The target was a STAS domain-containing protein from Micromonosporaceae.

Target sequence: MTTPLQITTGHTADGGAQLRAVGEIDLTNAEQFADRLRAALSPGVRLQVDLTRVDYLDSAALATLFAHAEQLDIRISPLNEALLVFSGLDQLATVEVVPSGGDADGSGDGRGRL

Starting minibinder sequence: MKKKELLKKFREKNEKRFERLEKKYPNAKKSELGILMDAFQKVQENDELLEKYSIEEIEHFIDNFEIMLKEFEEEQ

Predicted complex (target, then binder):
Amino acid sequence: MTTPLQITTGHTADGGAQLRAVGEIDLTNAEQFADRLRAALSPGVRLQVDLTRVDYLDSAALATLFAHAEQLDIRISPLNEALLVFSGLDQLATVEVVPSGGDADGSGDGRGRL
Amino acid sequence: MKKKELLKKFREKNEKRFERLEKKYPNAKKSELGILMDAFQKVQENDELLEKYSIEEIEHFIDNFEIMLKEFEEEQ
């Protein structure tokens, strides 16, 4: 059973290269993620990797990010920030924490909040 | 210290899983498993970083960590 993951490539508003992932990265799709990320890389060119709509990362996806970290500008949701910081990825890549959909006005969302 | 207690309980619950995984994958998966274990150790040891994150963010980290553990256990 393959976990749903949507990967699109394109450009940021400033015209830079972007890869965006939506869904969940796990064992069933981590190689797809790695292949698409490598295909989007160009020597000496930074790639924005937008993971703000990714719920969970697996160990292989994290390792892929580490392997290319110095070329990556990673956008991540607040819920996944800790994983990147505690693994040390933020020391190698540029990491920006972005609330889903832009604004952090989600106090009334109510889904599973303690 | 609710966040720290949550992490401690997860570690204690899973110590045998960690030991089994290190025996099962002594070489081929050690770098990926090593990244995971280092992240967990850093979370437990760094009070300032831990205070930065909400209980929800720490719970999400633990949920993601468990997904990764299951991946190592289920690989053949």

All structures and binding outcomes here came from computational prediction, and none was measured.

## Step 1: A39E

Binder A39, in helix 2, rested against target F86 and S87. With glutamate there, predicted binding was much weaker, and the starting design remained the parent. The variant could not be placed reliably on the target, possibly because a charged group was costly to bury beside the F86 ring.

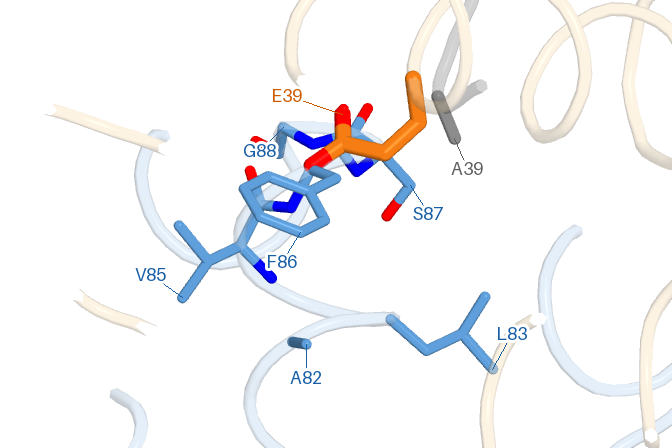
A39E overlaid on the parent's pose near target F86 and S87, with the old side chain gray, the new one orange and target residues blue. Only one of the repeated predictions is pictured each time, with dashes for its possible hydrogen bonds; the text follows the consensus of the predictions, so the two can differ.

## Step 2: K42H/L49I

Binder K42 in helix 2 grazed target F86 and G88, while L49 in helix 3 lay against target V85 and F86. Predicted affinity decreased, and both edits were dropped. No dependable pose emerged, so contacts could not show which edit was responsible.

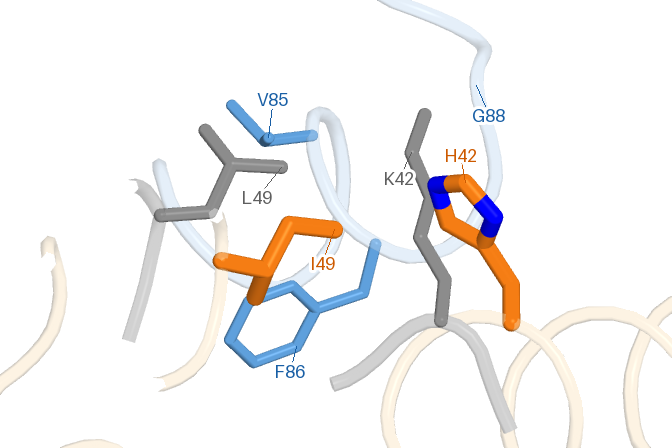
K42H/L49I beside target V85, F86 and G88.

## Step 3: E71D/E75K

In binder helix 4, E71 hydrogen-bonded to the backbone of target L27 and pressed against the similarly charged target D58, while E75 touched L27. The pair strengthened predicted binding and became part of the parent.

Binder K75 formed a salt bridge with target D58. Binder D71 touched target L27 and hydrogen-bonded to target Y56, though it stayed near D58. Elsewhere, binder E32 gained a hydrogen bond to the target A60 backbone. Giving D58 a positive partner plausibly helped, but neither edit was tested alone.

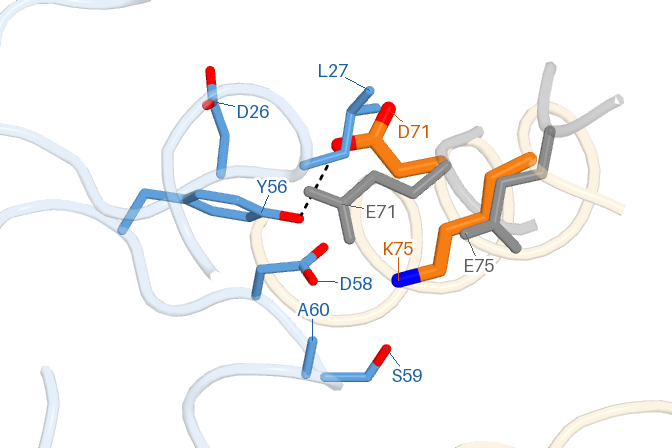
E71D/E75K with target L27, Y56 and D58.

## Step 4: A39L

In the new parent, the methyl group of binder A39 contacted only target F86. Leucine increased predicted affinity and was kept. It reached target L83, F86 and S87, probably filling space that alanine left open. Set against the glutamate result, this suggested room for a larger side chain, provided it was nonpolar.

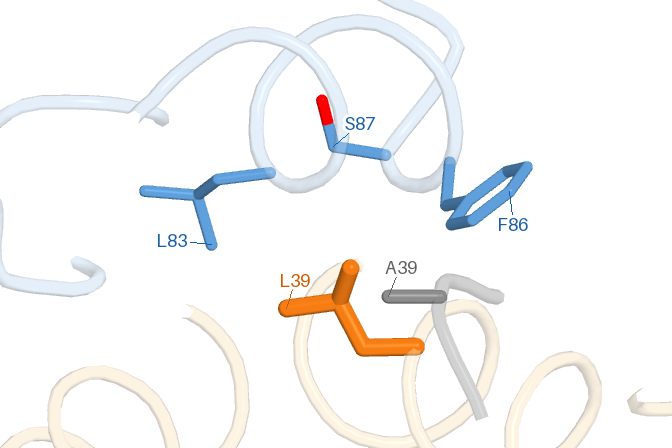
A39L with target L83, F86 and S87.

## Step 5: L50F/I67G

Binder L50 in helix 3 had no consistent contact with the target, and I67 in helix 4 leaned on target Y56. Predicted binding was stronger, and both edits were carried forward.

The binder's G67 backbone hydrogen-bonded to Y56, and binder M68 and D71 now packed against that tyrosine too. Binder F50 made no lasting contact at this stage. Removing the isoleucine side chain may have let the ring settle closer to the helix, although the effects of the two edits were not separated.

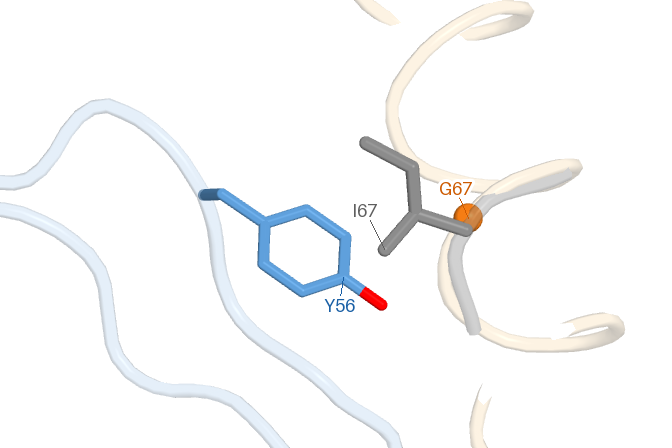
I67G next to target Y56.

## Step 6: E32R

Binder E32, in helix 2, sat against target S59 and A60, hydrogen-bonding to S59 and to the A60 backbone. Predicted affinity decreased sharply with arginine, so the parent stood. R32 still touched both residues but made neither bond. The site probably called for a hydrogen-bond acceptor, which the arginine side chain lacks.

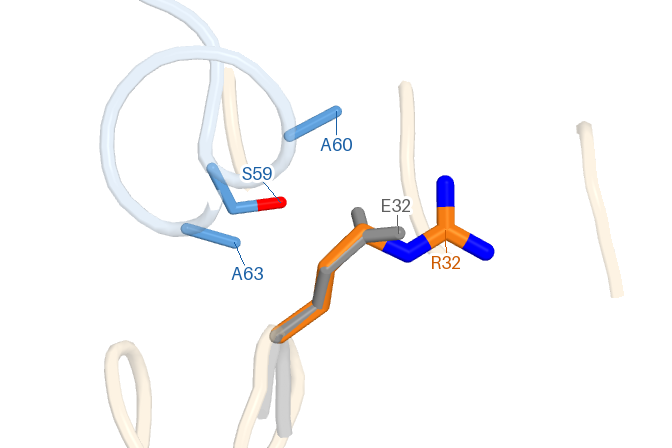
E32R with target S59, A60 and A63.

## Step 7: F72Y

Binder F72 in helix 4 only brushed target S59. Adding a hydroxyl weakened predicted binding, and the edit was discarded. Y72 made the same marginal contact, and binder M68 gained one with target L83, so the contacts did not explain the loss.

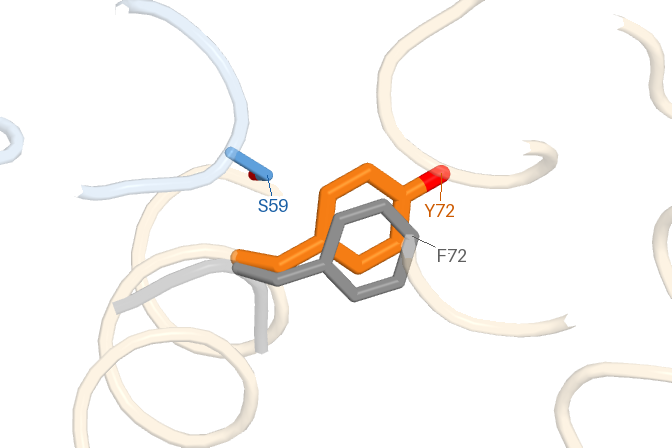
F72Y near target S59.

## Step 8: S31A/K42R

In binder helix 2, S31 lightly touched target A63, and K42 lay against target F86. Predicted affinity was essentially unchanged, and the parent was retained. A31 remained peripheral, while R42 kept the F86 contact and added a hydrogen bond to its backbone. That bond may have done little more than replace one with water.

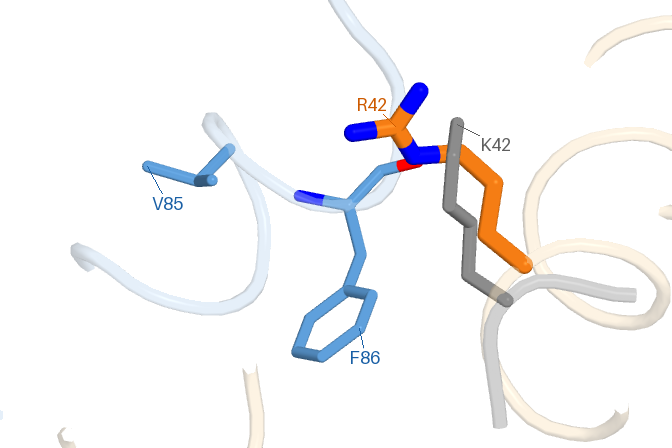
K42R beside target V85 and F86.

## Step 9: L49E/M68S

Binder L49 touched target F86. Binder M68, in helix 4, spanned target Y56, D58 and S59 and bonded to Y56 through its own backbone. Predicted binding became far weaker, and neither edit was kept.

E49 still touched F86. S68 kept the backbone bond and added one to the S59 backbone, but stopped packing against Y56, and binder D71 lost its hold on that tyrosine too. Poorer packing around Y56, a charge beside F86, or both could have been responsible.

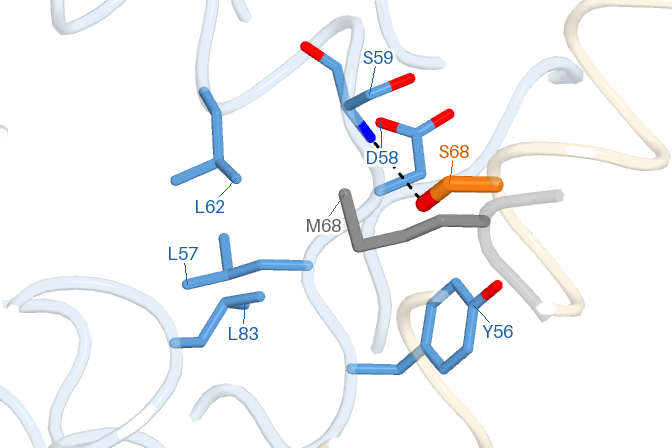
M68S with target Y56, D58 and S59.

## Step 10: D71N

Binder D71 contacted target L27 and Y56 and hydrogen-bonded to Y56, close to the negative charges of target D26 and D58. The neutral amide decreased predicted affinity and was not adopted.

N71 hydrogen-bonded to both Y56 and D58 but no longer packed against Y56, and binder E32 came near D58. Those shifts may have outweighed any relief from charge repulsion at position 71.

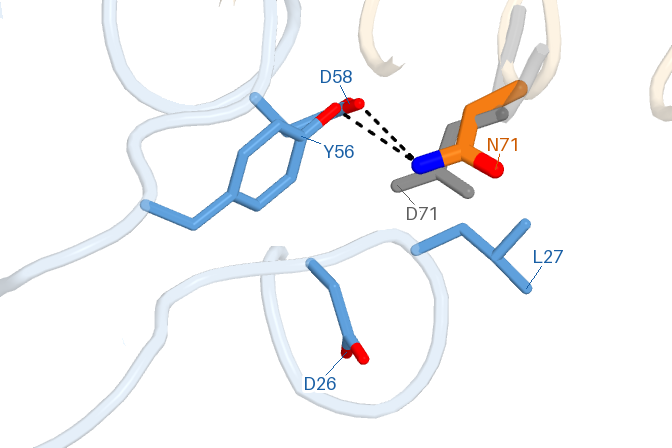
D71N among target D26, L27, Y56 and D58.

## Step 11: D38K

Binder D38, in helix 2, made no persistent contact with the target. Reversing its charge gave stronger predicted binding, and this variant became the parent. K38 reached target S87 without forming a salt bridge. Its longer side chain probably extended the contact patch beside binder L39.

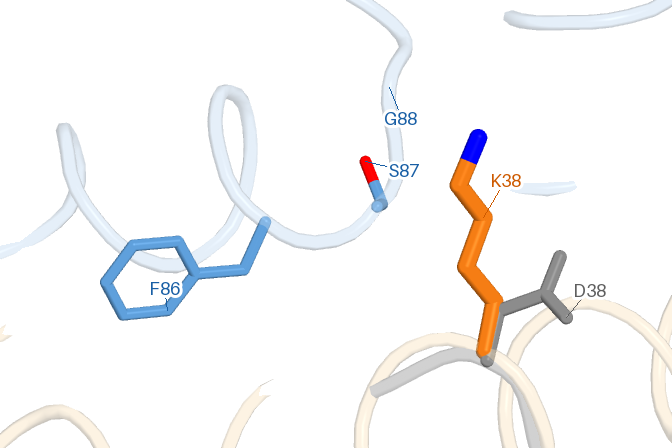
D38K near target F86, S87 and G88.

## Step 12: E32Q/F50W

Binder E32 held its hydrogen bonds to target S59 and the A60 backbone, and binder F50 by now touched target F86. Together the edits weakened predicted binding, leaving the parent in place.

W50 still met F86, while Q32 kept the S59 bond but lost the one to A60. A neutral amide may have suited that backbone less well than a carboxylate, though the bulkier tryptophan could also have contributed.

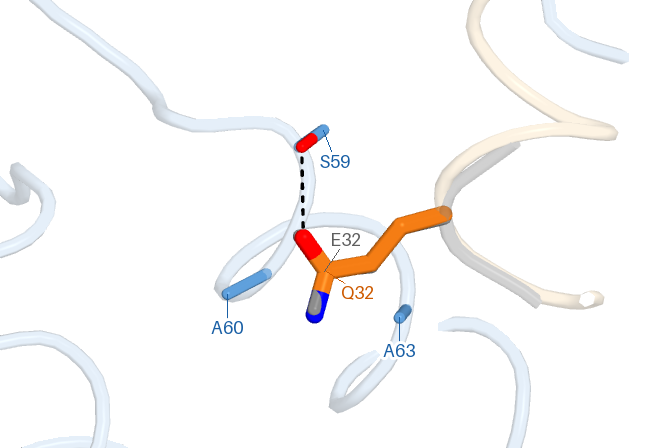
E32Q with target S59, A60 and A63.

## Step 13: E32R/F61W

Binder E32 bonded to target S59 and A60, and F61 in helix 4 nestled against target A82, L83 and F86. A large decrease in predicted affinity followed, and both edits were rejected.

R32 formed a salt bridge with target D58 and bonded to S59, but lacked the A60 backbone bond. W61 kept the same neighbors, while binder Y53 lost contact with F86. Arginine alone had been very costly in step 6, so it may have accounted for much of this loss.

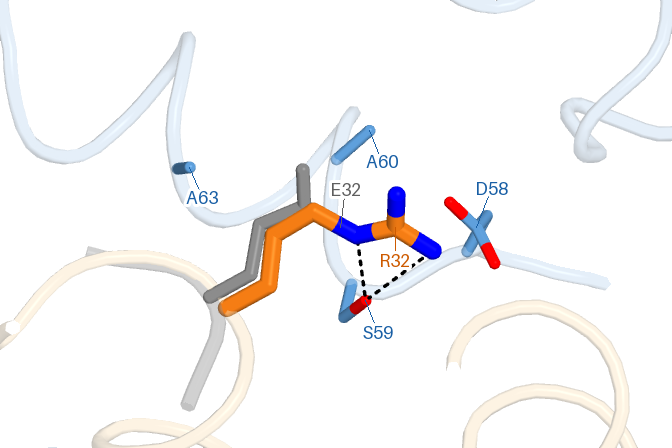
E32R with target D58, S59 and A60.

## Step 14: L36N

Binder L36, in helix 2, rested on target S59. Predicted binding was weaker with asparagine, so leucine stayed. N36 scarcely reached S59, binder E32 lost its hydrogen bonds to the target, and binder I35 came away from target F66. Leucine had probably helped seat this stretch of the helix.

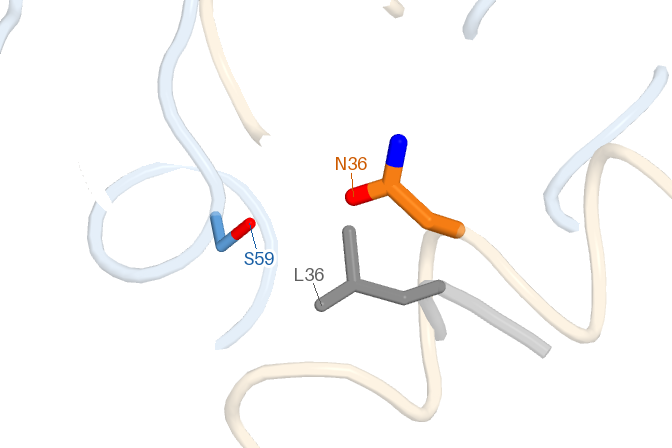
L36N beside target S59.

## Step 15: S31V

Binder S31 made only glancing contact with target A63. Valine decreased predicted affinity and was set aside. V31 packed more fully against A63, while binder D71 lost its packing against target Y56. The local contacts offered no clear reason for the result.

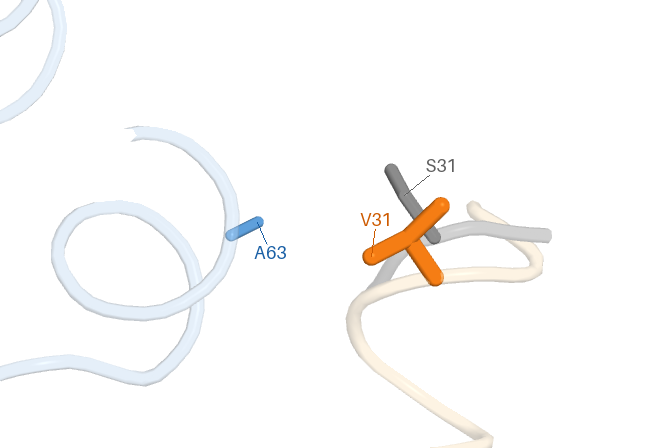
S31V next to target A63.

## Step 16: E32D/M68A

Binder E32 bonded to target S59 and A60, and binder M68 lay across target Y56, D58 and S59. Shortening both side chains made predicted binding much weaker, and the parent was unchanged.

D32 touched S59 and A60 without hydrogen-bonding to either. A68 kept its backbone bond to Y56 but packed only against D58. Both replacements seemed too short to preserve the parent's contacts.

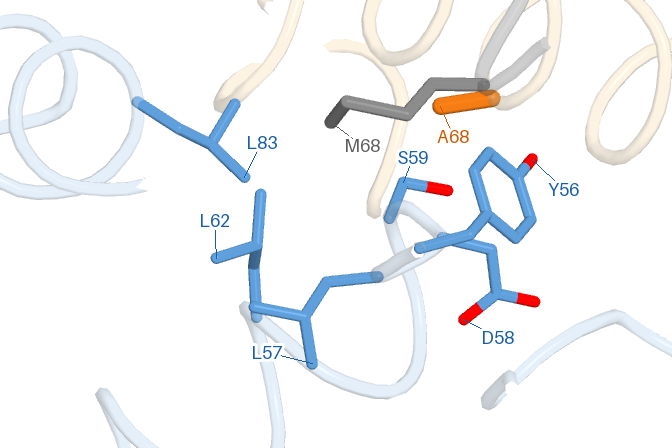
M68A with target Y56, D58 and S59.

## Step 17: E32D

This step shortened only binder E32, the hydrogen-bond partner of target S59 and A60. Predicted affinity decreased, and glutamate was retained.

D32 merely touched S59, and binder L36 lost its contact there. Since the charge was the same, reach was the likely problem. The loss was smaller than in step 16, suggesting that M68A had carried a cost of its own.

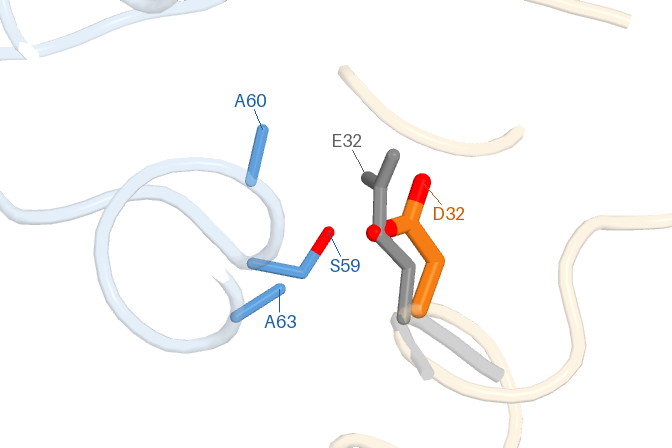
E32D with target S59, A60 and A63.

## Step 18: E32D/F72Y

Binder E32 bonded to target S59 and A60, while binder F72 skimmed S59. Predicted binding was far weaker, and the pair was dropped. D32 hardly reached target S59, A60 or A63, and Y72 had no stable contact. Each edit had been unfavorable alone, and their costs appeared to accumulate.

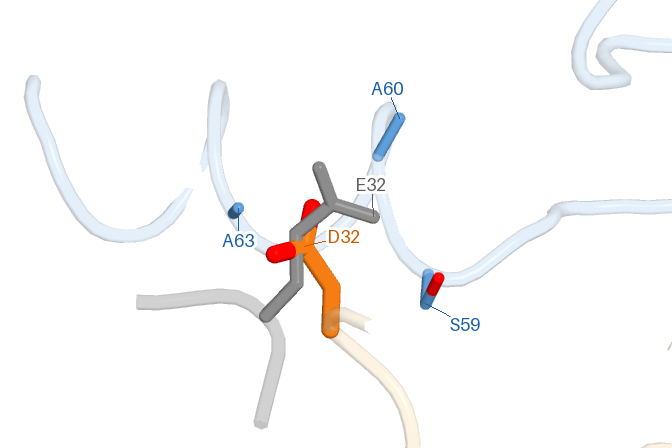
E32D near target S59, A60 and A63.

## The resulting design

The best design was the parent established in step 11, carrying D38K/A39L/L50F/I67G/E71D/E75K. Its predicted binding was much stronger than that of the starting design, and its interface was modelled with confidence.

Final sequence: MKKKELLKKFREKNEKRFERLEKKYPNAKKSELGILMKLFQKVQENDELFEKYSIEEIEHFIDNFEGMLKDFEEKQ

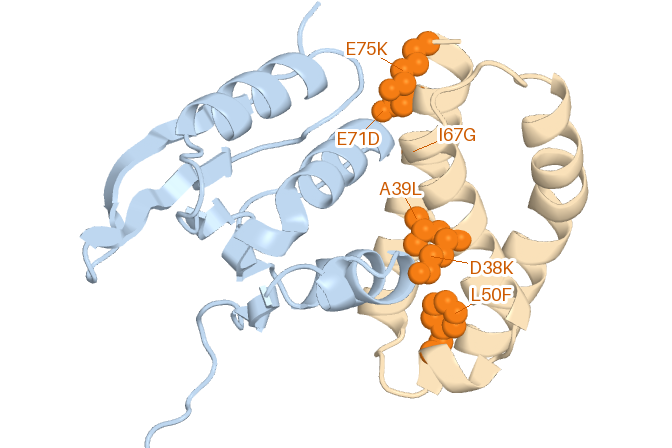
The whole final complex, with the target pale blue, the binder pale orange and side chains that differ from the start as orange spheres.

## What the predictions favored

Around target L83, F86 and S87, the predictions favored nonpolar packing, with leucine at binder position 39 and a long lysine at 38 on the edge. Binder L49, F50, Y53 and F61 also surrounded target F86.

At target S59 and A60, they favored glutamate at binder position 32, an acceptor long enough to reach the backbone, supported by leucine at 36. Around target Y56 and D58, the preferred binder combination was glycine at 67, methionine at 68, aspartate at 71 and lysine at 75. Binder H60 and N64 supplied further hydrogen bonds, and binder K52 formed a salt bridge with target E81, but these positions were never varied.

The predictions argued against glutamate at binder position 39, arginine or aspartate at 32, asparagine at 36 or 71, valine at 31 and tyrosine at 72. Small side chains at 68 also fared poorly, though they were tried only alongside other edits. An added hydrogen bond or salt bridge did not ensure stronger predicted binding, particularly when existing contacts with target Y56 or the A60 backbone were lost.